The target is a HEPN domain-containing protein.

Target sequence: MDEKNNHYKELMSRMNSAHDQQFYLEACWFAYTVLEDRLLSALRQSGGPTYANHRPIRMLGKKMQEIRQRKRNDALLAAYFDDPLMDRIHKWKEDRNDLTHAMADGTKTMAEVDKAAYLLSMSAKKLVKDVCAAARRLKKNREKA

Starting minibinder sequence: MSKKKIEAELKGGKFYITVNGEPTPNARQIIASAMASDEDTPENNEIRAALHEAQREDERESQ

The two are predicted to dock like this:
């Protein structure tokens, strides 16, 4: 059966291309979409992509919260989406929020905004790779079971 | 009261955003806000949907 979900790989390619073209906010948007897609994959491999009442888990923060809860009773999920990795995702999300706030209240110049967006995009590159690897390993080990 | 219609196009790896059919000087802020909030509001969801639709359209044109 062909692997149907190469969507996150295309998103990673778009992220890297945008960064290389100095479109740092676009790169951050693509990084965000990779994170959401791969956390959804982790949820699918650890009890399903919805809450128990079948409502969708839509937001990045909500997906993270649900993964943290499921880790209590799922050793494979806990092994691959360990606390250090979850903390790195949280830190990136908070840095993203800080940039958005600074843009809205005018506390940074355009050059300072560009520098902050560049740094956020750079930090995303390693993070996104590590999250994709974690989701891939979880899926592979579930399929062996 | 009036609703703002947000649309997006992805060209050459960059988003071009319109509000009520007109280019907006706030495009960078709109992108940043779309990825920043954990709040599931209709406004945030409209922006995210517009960015995702622009991605899908670009994928079709690239095929």
């Amino acid at each position: 059966m062909d692997e149907k979900n190469n969507h996150y790989k295309e998103l990673m390619s778009r992220m890297n291309s945008a960064h290389d073209q100095q479109f740092y906010l676009e790169a951050c948007w693509f990084a965000y979409t990779v994170l959401e897609d791969r956390l959804l994959s982790a949820l699918r491999q650890s009890g399903g992509p919805t809450y128990a009442n079948h409502r969708p888990i839509r937001m990045l923060g909500k997906k993270m919260q649900e993964i943290r809860q499921r880790k209590r009773n799922d050793a494979l999920l806990a092994a691959y989406f360990d606390d250090p990795l979850m903390d790195r995702i949280h830190k990136w999300k908070e840095d993203r929020n800080d940039l958005t706030h600074a843009m809205a209240d005018g506390t940074k110049t355009m050059a300072e905004v560009d520098k902050a967006a560049y740094l956020l995009s750079m930090s995303a590159k390693k993070l996104v790779k590590d999250v994709c690897a974690a989701a891939r390993r979880l899926k592979k080990n579930r399929e062996k079971a | 009261m009036s609703k703002k219609k947000i649309e997006a196009e992805l060209k050459g790896g960059k988003f071009y955003i319109t509000v009520n059919g007109e280019p907006t000087p706030n495009a960078r802020q709109i992108i940043a806000s779309a990825m920043a909030s954990d709040e599931d509001t209709p406004e945030n969801n409209e922006i995210r949907a517009a960015l995702h639709e622009a991605q899908r359209e670009d994928e079709r044109e690239s095929q």

Every structure and binding effect described here is predicted by computation, not measured.

Q: What does D38E/E59R do to the starting design, our first reference?

A: The variant is predicted to bind better and becomes the reference. In the binder's second helix, Arg59 replaces a like-charge pairing with target Glu10 by a salt bridge, plausibly turning repulsion into attraction. The longer loop residue Glu38 keeps a hydrogen bond to the target's Gly61 backbone and moves its salt bridge from Lys93 to Arg96. Either edit could supply the gain.

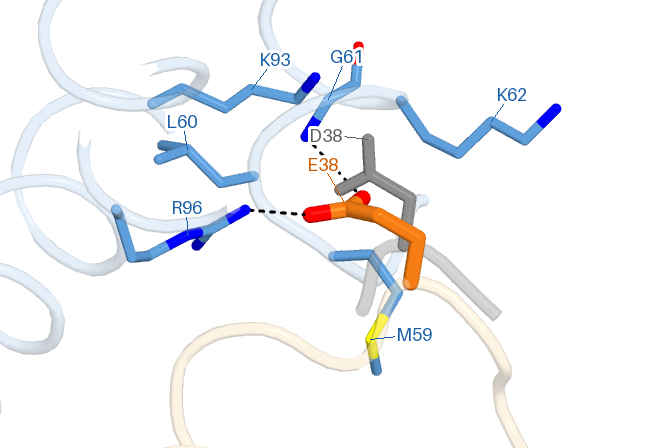
D38E near target Gly61, Lys93 and Arg96, with the old side chain gray, the new one orange and target residues blue. The close-ups each come from a single predicted structure, whose polar contacts are dashed; the text counts only contacts that most of the models share.

Q: How does L10N/Q55R compare with that reference?

A: It is predicted to bind far more weakly. On the binder's first strand, polar Asn10 nearly loses the contact leucine made with target Phe30. In the second helix, Arg55 reaches target Leu11 and Arg14 but gives up glutamine's hydrogen bond to Trp29. The salt bridge to target Glu10 also disappears.

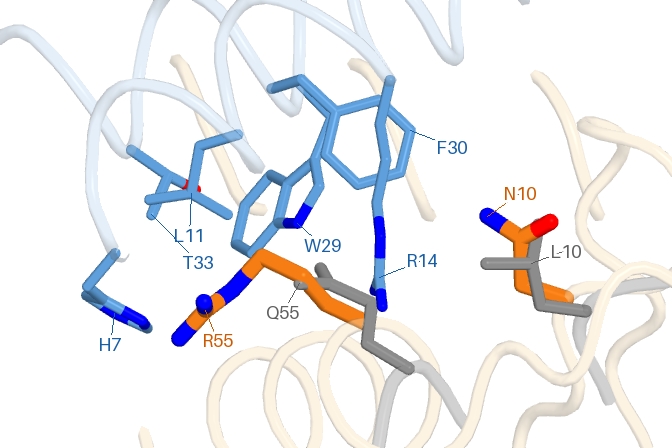
L10N/Q55R beside target Leu11, Arg14, Trp29 and Phe30.

Q: What follows from I31V/E39Q?

A: The predicted effect is negative. Val31, in the binder's first helix, still rests against target Leu25, and loop position 39 remains marginal to the interface. Binder Gln29 loses its hydrogen bond to the target's Ala104 backbone, but contacts at the edited sites explain little.

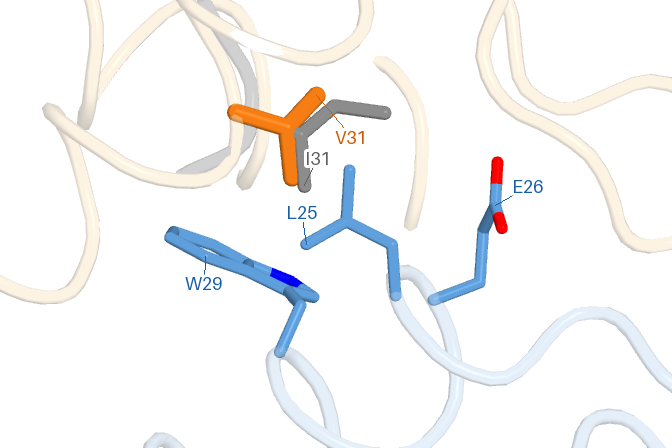
I31V with target Leu25, Glu26 and Trp29.

Q: And I31V/E38D?

A: The calculation disfavors it. Binder Val31 again meets target Leu25, while the shorter Asp38 pairs with target Lys93 and releases Arg96 and Gly61. Glutamate's reach may suit this site better, although the valine could also be responsible.

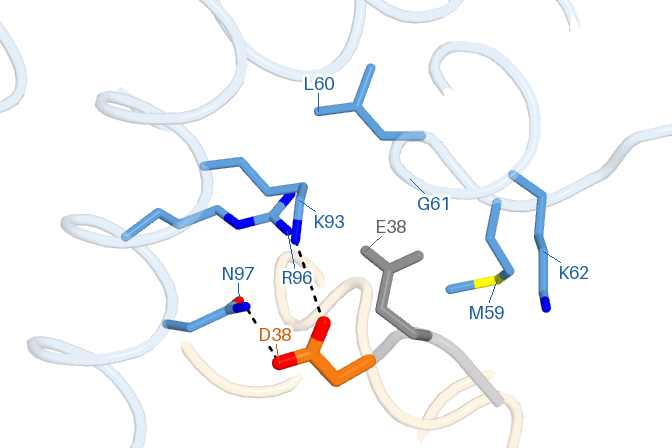
E38D among target Gly61, Lys93 and Arg96.

Q: What happens with R28V/Q29M in the first helix?

A: This variant is predicted to bind worse. Both new side chains find nonpolar partners among target Leu25, Met103 and Ala104, but methionine cannot reproduce glutamine's hydrogen bond to the Ala104 backbone. Binder Ala32 also loses its backbone hydrogen bond to target Thr100. Greasy contact seems a poor substitute for these polar links.

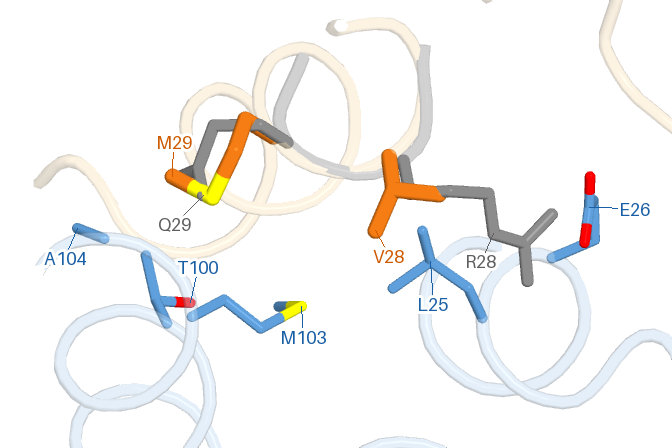
R28V/Q29M near target Leu25, Met103 and Ala104.

Q: How does A36L/L51M fare?

A: The pair is predicted to be deleterious. In the binder's first helix, Leu36 touches target Asn97 and Thr100, where alanine touched Arg96 and Thr100. Nearby, binder Glu38 loses its hydrogen bond to target Gly61, suggesting that the added bulk disturbs the loop. Binder Met51, in the second helix, preserves contact with target Trp29.

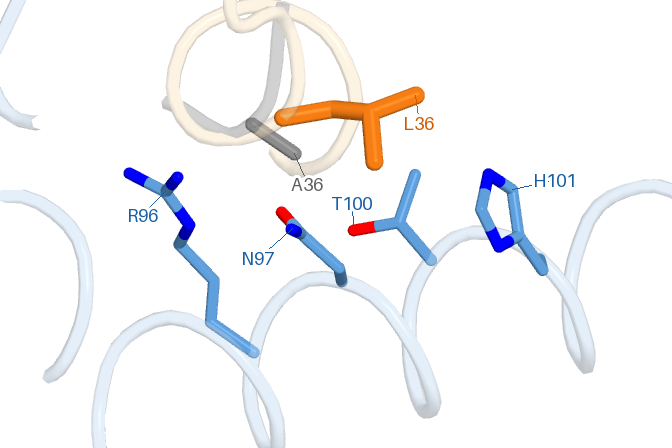
A36L beside target Arg96, Asn97 and Thr100.

Q: What is the effect of G13N/I31P/A32Y/D58P?

A: Binding is predicted to be weaker. The binder's loop residue Asn13 gains a hydrogen bond to target Gln21, but the prolines forfeit packing with target Leu25 and a salt bridge to target Arg14. Binder Tyr32 loses its hold on target Thr100, and the whole binder shifts. Proline lacks the backbone NH that helices rely on, so one in each helix is a likely cost.

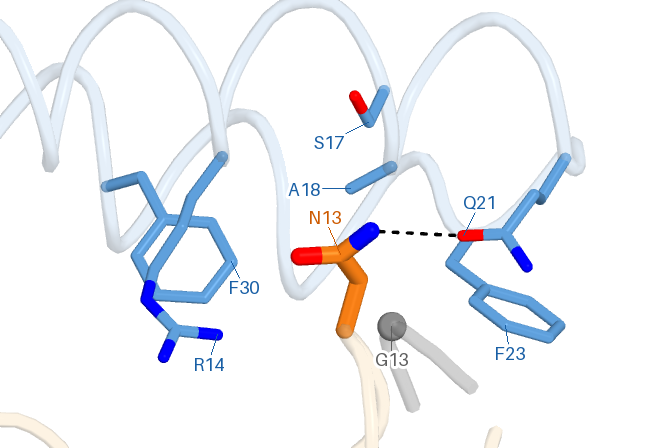
G13N near target Ala18, Gln21 and Phe23.

Q: What about the loop edits G12I/E38K?

A: They are disfavored by the calculation. The backbone of binder Ile12 hydrogen-bonds to target Gln21, but Lys38 loses glutamate's links to target Gly61 and Arg96. A positive side chain is probably ill suited to a patch lined by the target's Lys93 and Arg96.

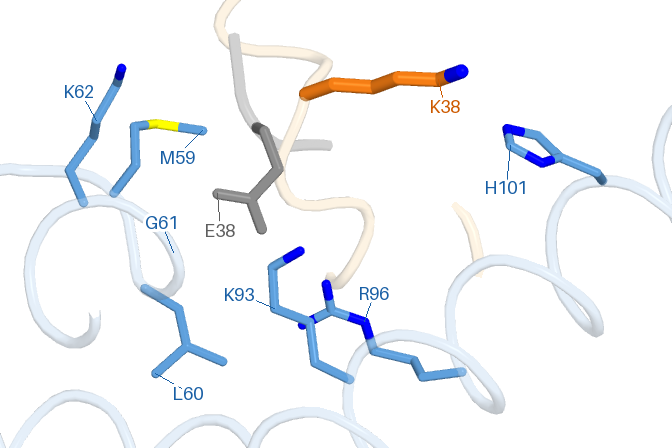
E38K with target Met59, Gly61, Lys93 and Arg96.

Q: How does the binder respond to F15V/R48Y?

A: It is predicted to bind far worse. The variant cannot be placed reliably on the target, so its contacts are unknown. In the reference, Phe15 on the second strand lies against target Glu26, Trp29 and Phe30, while Arg48 in the second helix meets target Trp29 and Met59. Small valine may leave that aromatic patch uncovered, or rigid tyrosine may fit poorly beside it.

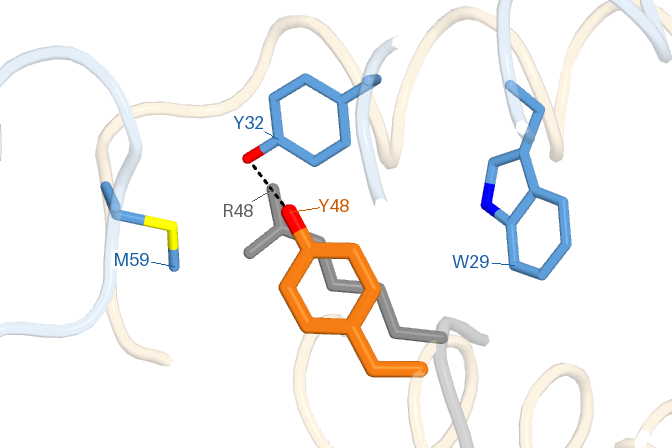
R48Y with target Trp29, Tyr32 and Met59.

Q: What comes of K14H/S33L/A36Y/Q55G?

A: The predicted effect is negative. Binder His14 and Tyr36 add hydrogen bonds to target Glu26 and His101, respectively, and binder position 33 stays peripheral. However, Gly55 has no side chain to offer target Trp29 and Phe30, and glycine tends to destabilize helices. Hydrogen bonds to target Gly61 and Ala104 vanish too, so the losses may outweigh the gains.

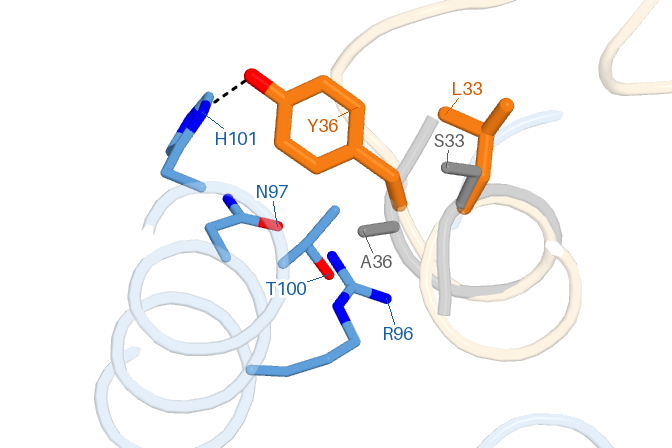
S33L/A36Y near target Asn97, Thr100 and His101.

Q: Where does L10A/K14Q/A32N/Q55E lead?

A: It is predicted to be strongly deleterious. No dependable bound arrangement emerges. In the reference, binder Leu10 and Gln55 both touch target Phe30, binder Lys14 meets target Phe23, and binder Ala32 sits against target Thr100 and Met103. Altering these supports together may be too much, and no single edit can be blamed.

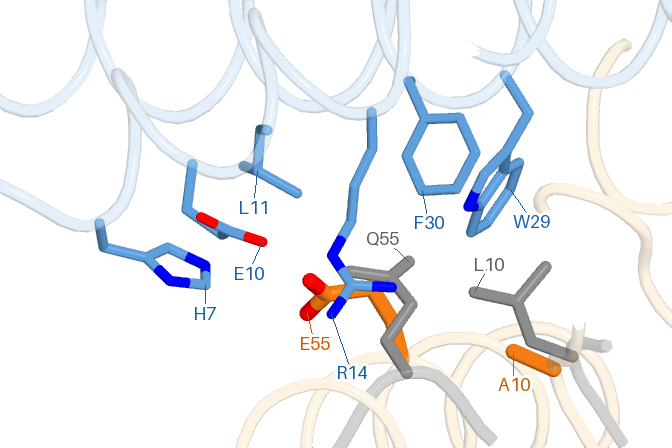
L10A/Q55E with target Glu10, Trp29 and Phe30.

Q: What does K14R/R28G/A36S/H52Y do?

A: This variant is predicted to bind more tightly, and all its edits enter the reference. Binder Arg14 keeps contact with target Phe23 and adds a salt bridge to Glu26. Binder Ser36 still fits against target Arg96 and Thr100 while gaining a hydrogen bond to the latter. In the second helix, Tyr52 covers target Trp29 and Thr33 as histidine did, whereas binder Gly28 largely lets go of target Leu25. The added polar links may account for the gain.

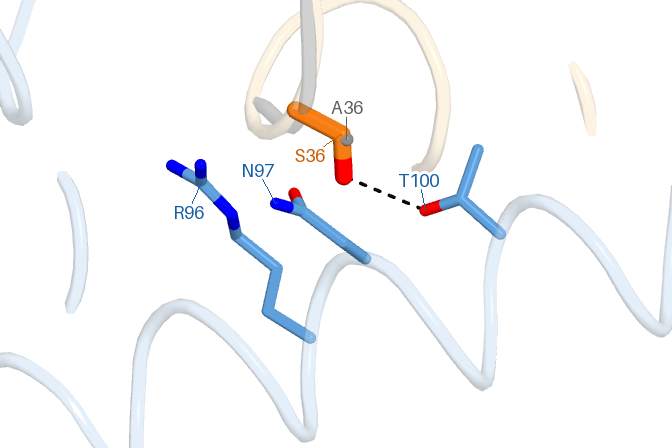
A36S beside target Arg96, Asn97 and Thr100.

Q: How does G13L/S36D compare with the updated reference?

A: It is predicted to bind worse. Binder Leu13 spreads over target Arg14, Ser17, Ala18 and Phe30, though its neighbor Gly12 loses a backbone hydrogen bond to target Gln21. Binder Asp36 gives up serine's packing and hydrogen bond without forming a salt bridge to target Arg96. Having an opposite charge nearby does not guarantee a pairing.

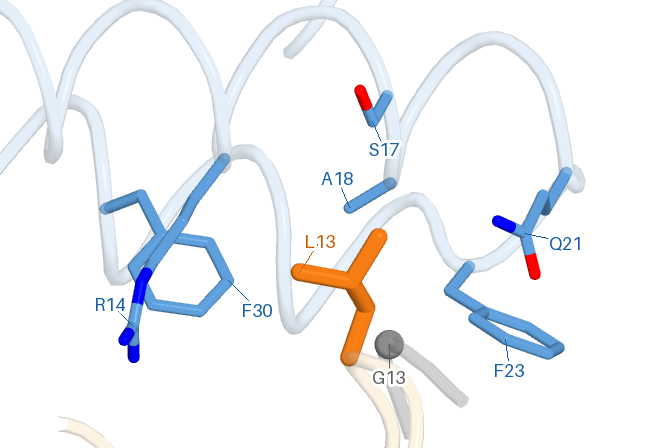
G13L among target Arg14, Ser17, Ala18 and Phe30.

Q: What results from R14K/Q29I/A32F/Y52H?

A: The calculation disfavors the combination. Binder Phe32 reaches a broad surface that includes target Leu25, Leu99 and Leu120, and binder Lys14 retains the salt bridge to target Glu26. Yet Ile29 drops the hydrogen bond to target Ala104, His52 leaves target Thr33, and binder Ile31 changes partners. The large ring may displace neighboring contacts even as it makes its own.

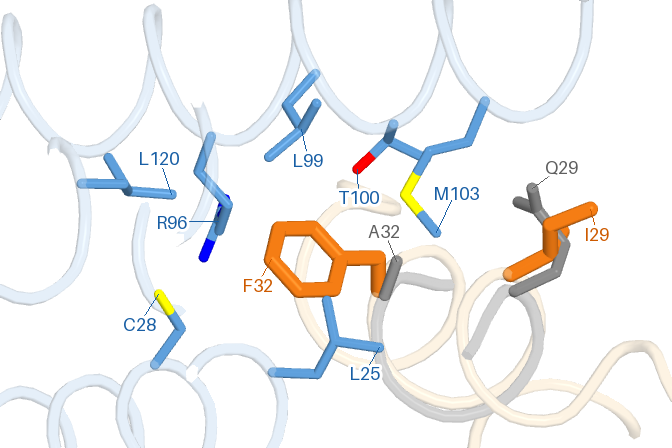
Q29I/A32F near target Leu25, Leu99, Thr100, Met103 and Leu120.

Q: How does R14Q/L51Y fare?

A: It is predicted to bind far more weakly. Its placement is too uncertain to read contacts from. Neutral glutamine at binder position 14 cannot keep the salt bridge to target Glu26, and tyrosine may crowd target Trp29 where binder Leu51 fitted. Either could contribute.

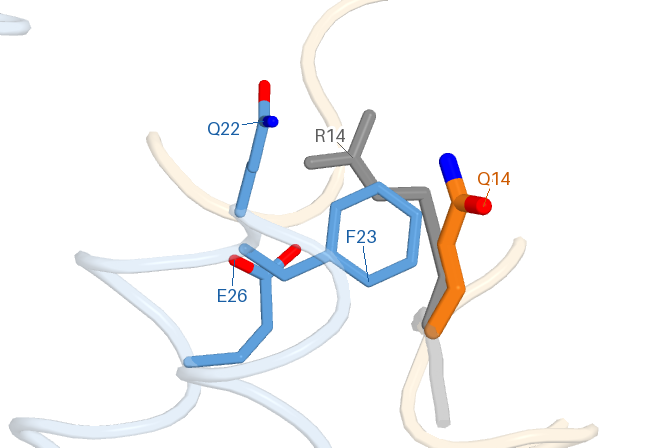
R14Q with target Gln22, Phe23 and Glu26.

Q: What happens with G13Q/R56E?

A: The predicted effect is positive, and both edits are kept. Where glycine only grazed the surface, binder Gln13 lies against target Arg14 and Ala18 and hydrogen-bonds to that arginine. Glu56, in the binder's second helix, merely brushes target His7, where arginine had no lasting contact. The contacts point to Gln13, though the edits are not tested separately.

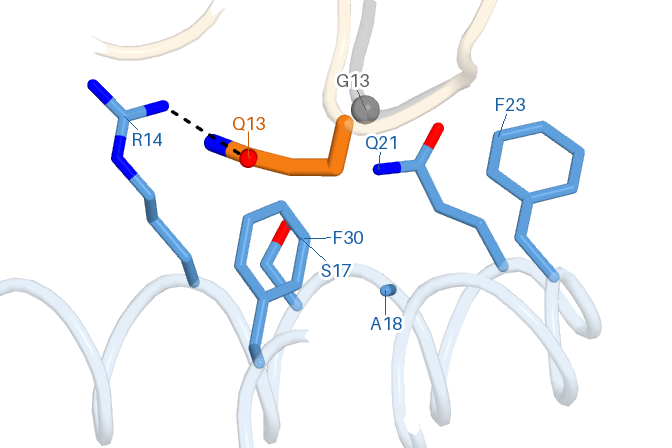
G13Q beside target Arg14, Ala18 and Gln21.

This last variant is the best overall and is predicted to bind far better than the start, with a confidently modelled interface. It carries G13Q/K14R/R28G/A36S/D38E/H52Y/R56E/E59R.

Final sequence: MSKKKIEAELKGQRFYITVNGEPTPNAGQIIASAMSSEEDTPENNEIRAALYEAQEEDRRESQ

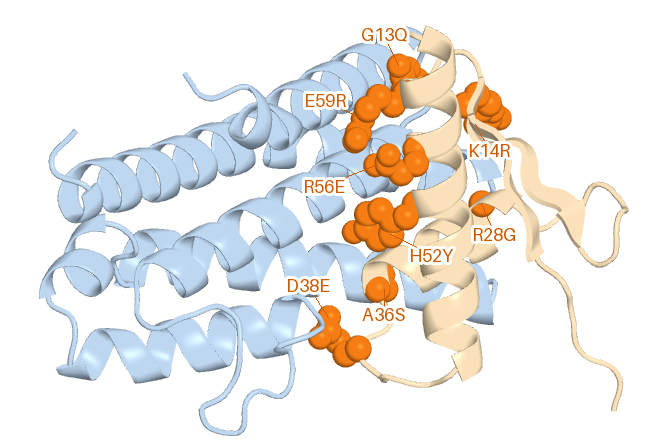
The final complex, with the target pale blue, the binder pale orange and side chains that differ from the start as orange spheres.

The predictions favor a binder that covers the target's Trp29 and Phe30, using hydrophobic Leu10, Phe15, Met35 and Leu51, supported by Arg48, Tyr52 and a hydrogen-bonding Gln55. Around this core they favor complementary charges: binder Arg14 for target Glu26, binder Glu38 for target Arg96, and binder Arg59 for target Glu10. They also favor hydrogen-bonding glutamines at binder positions 13 and 29, isoleucine at 31, and small side chains at 32 and 36 against target Thr100.

Because every variant combines edits, these preferences remain inferences. The calculation disfavors variants that shrink binder Leu10 or Phe15, replace Gln29 or Gln55, remove the positive charge at 14, add bulk at 32 or 36, reverse the charge at 38, or put proline in the helices.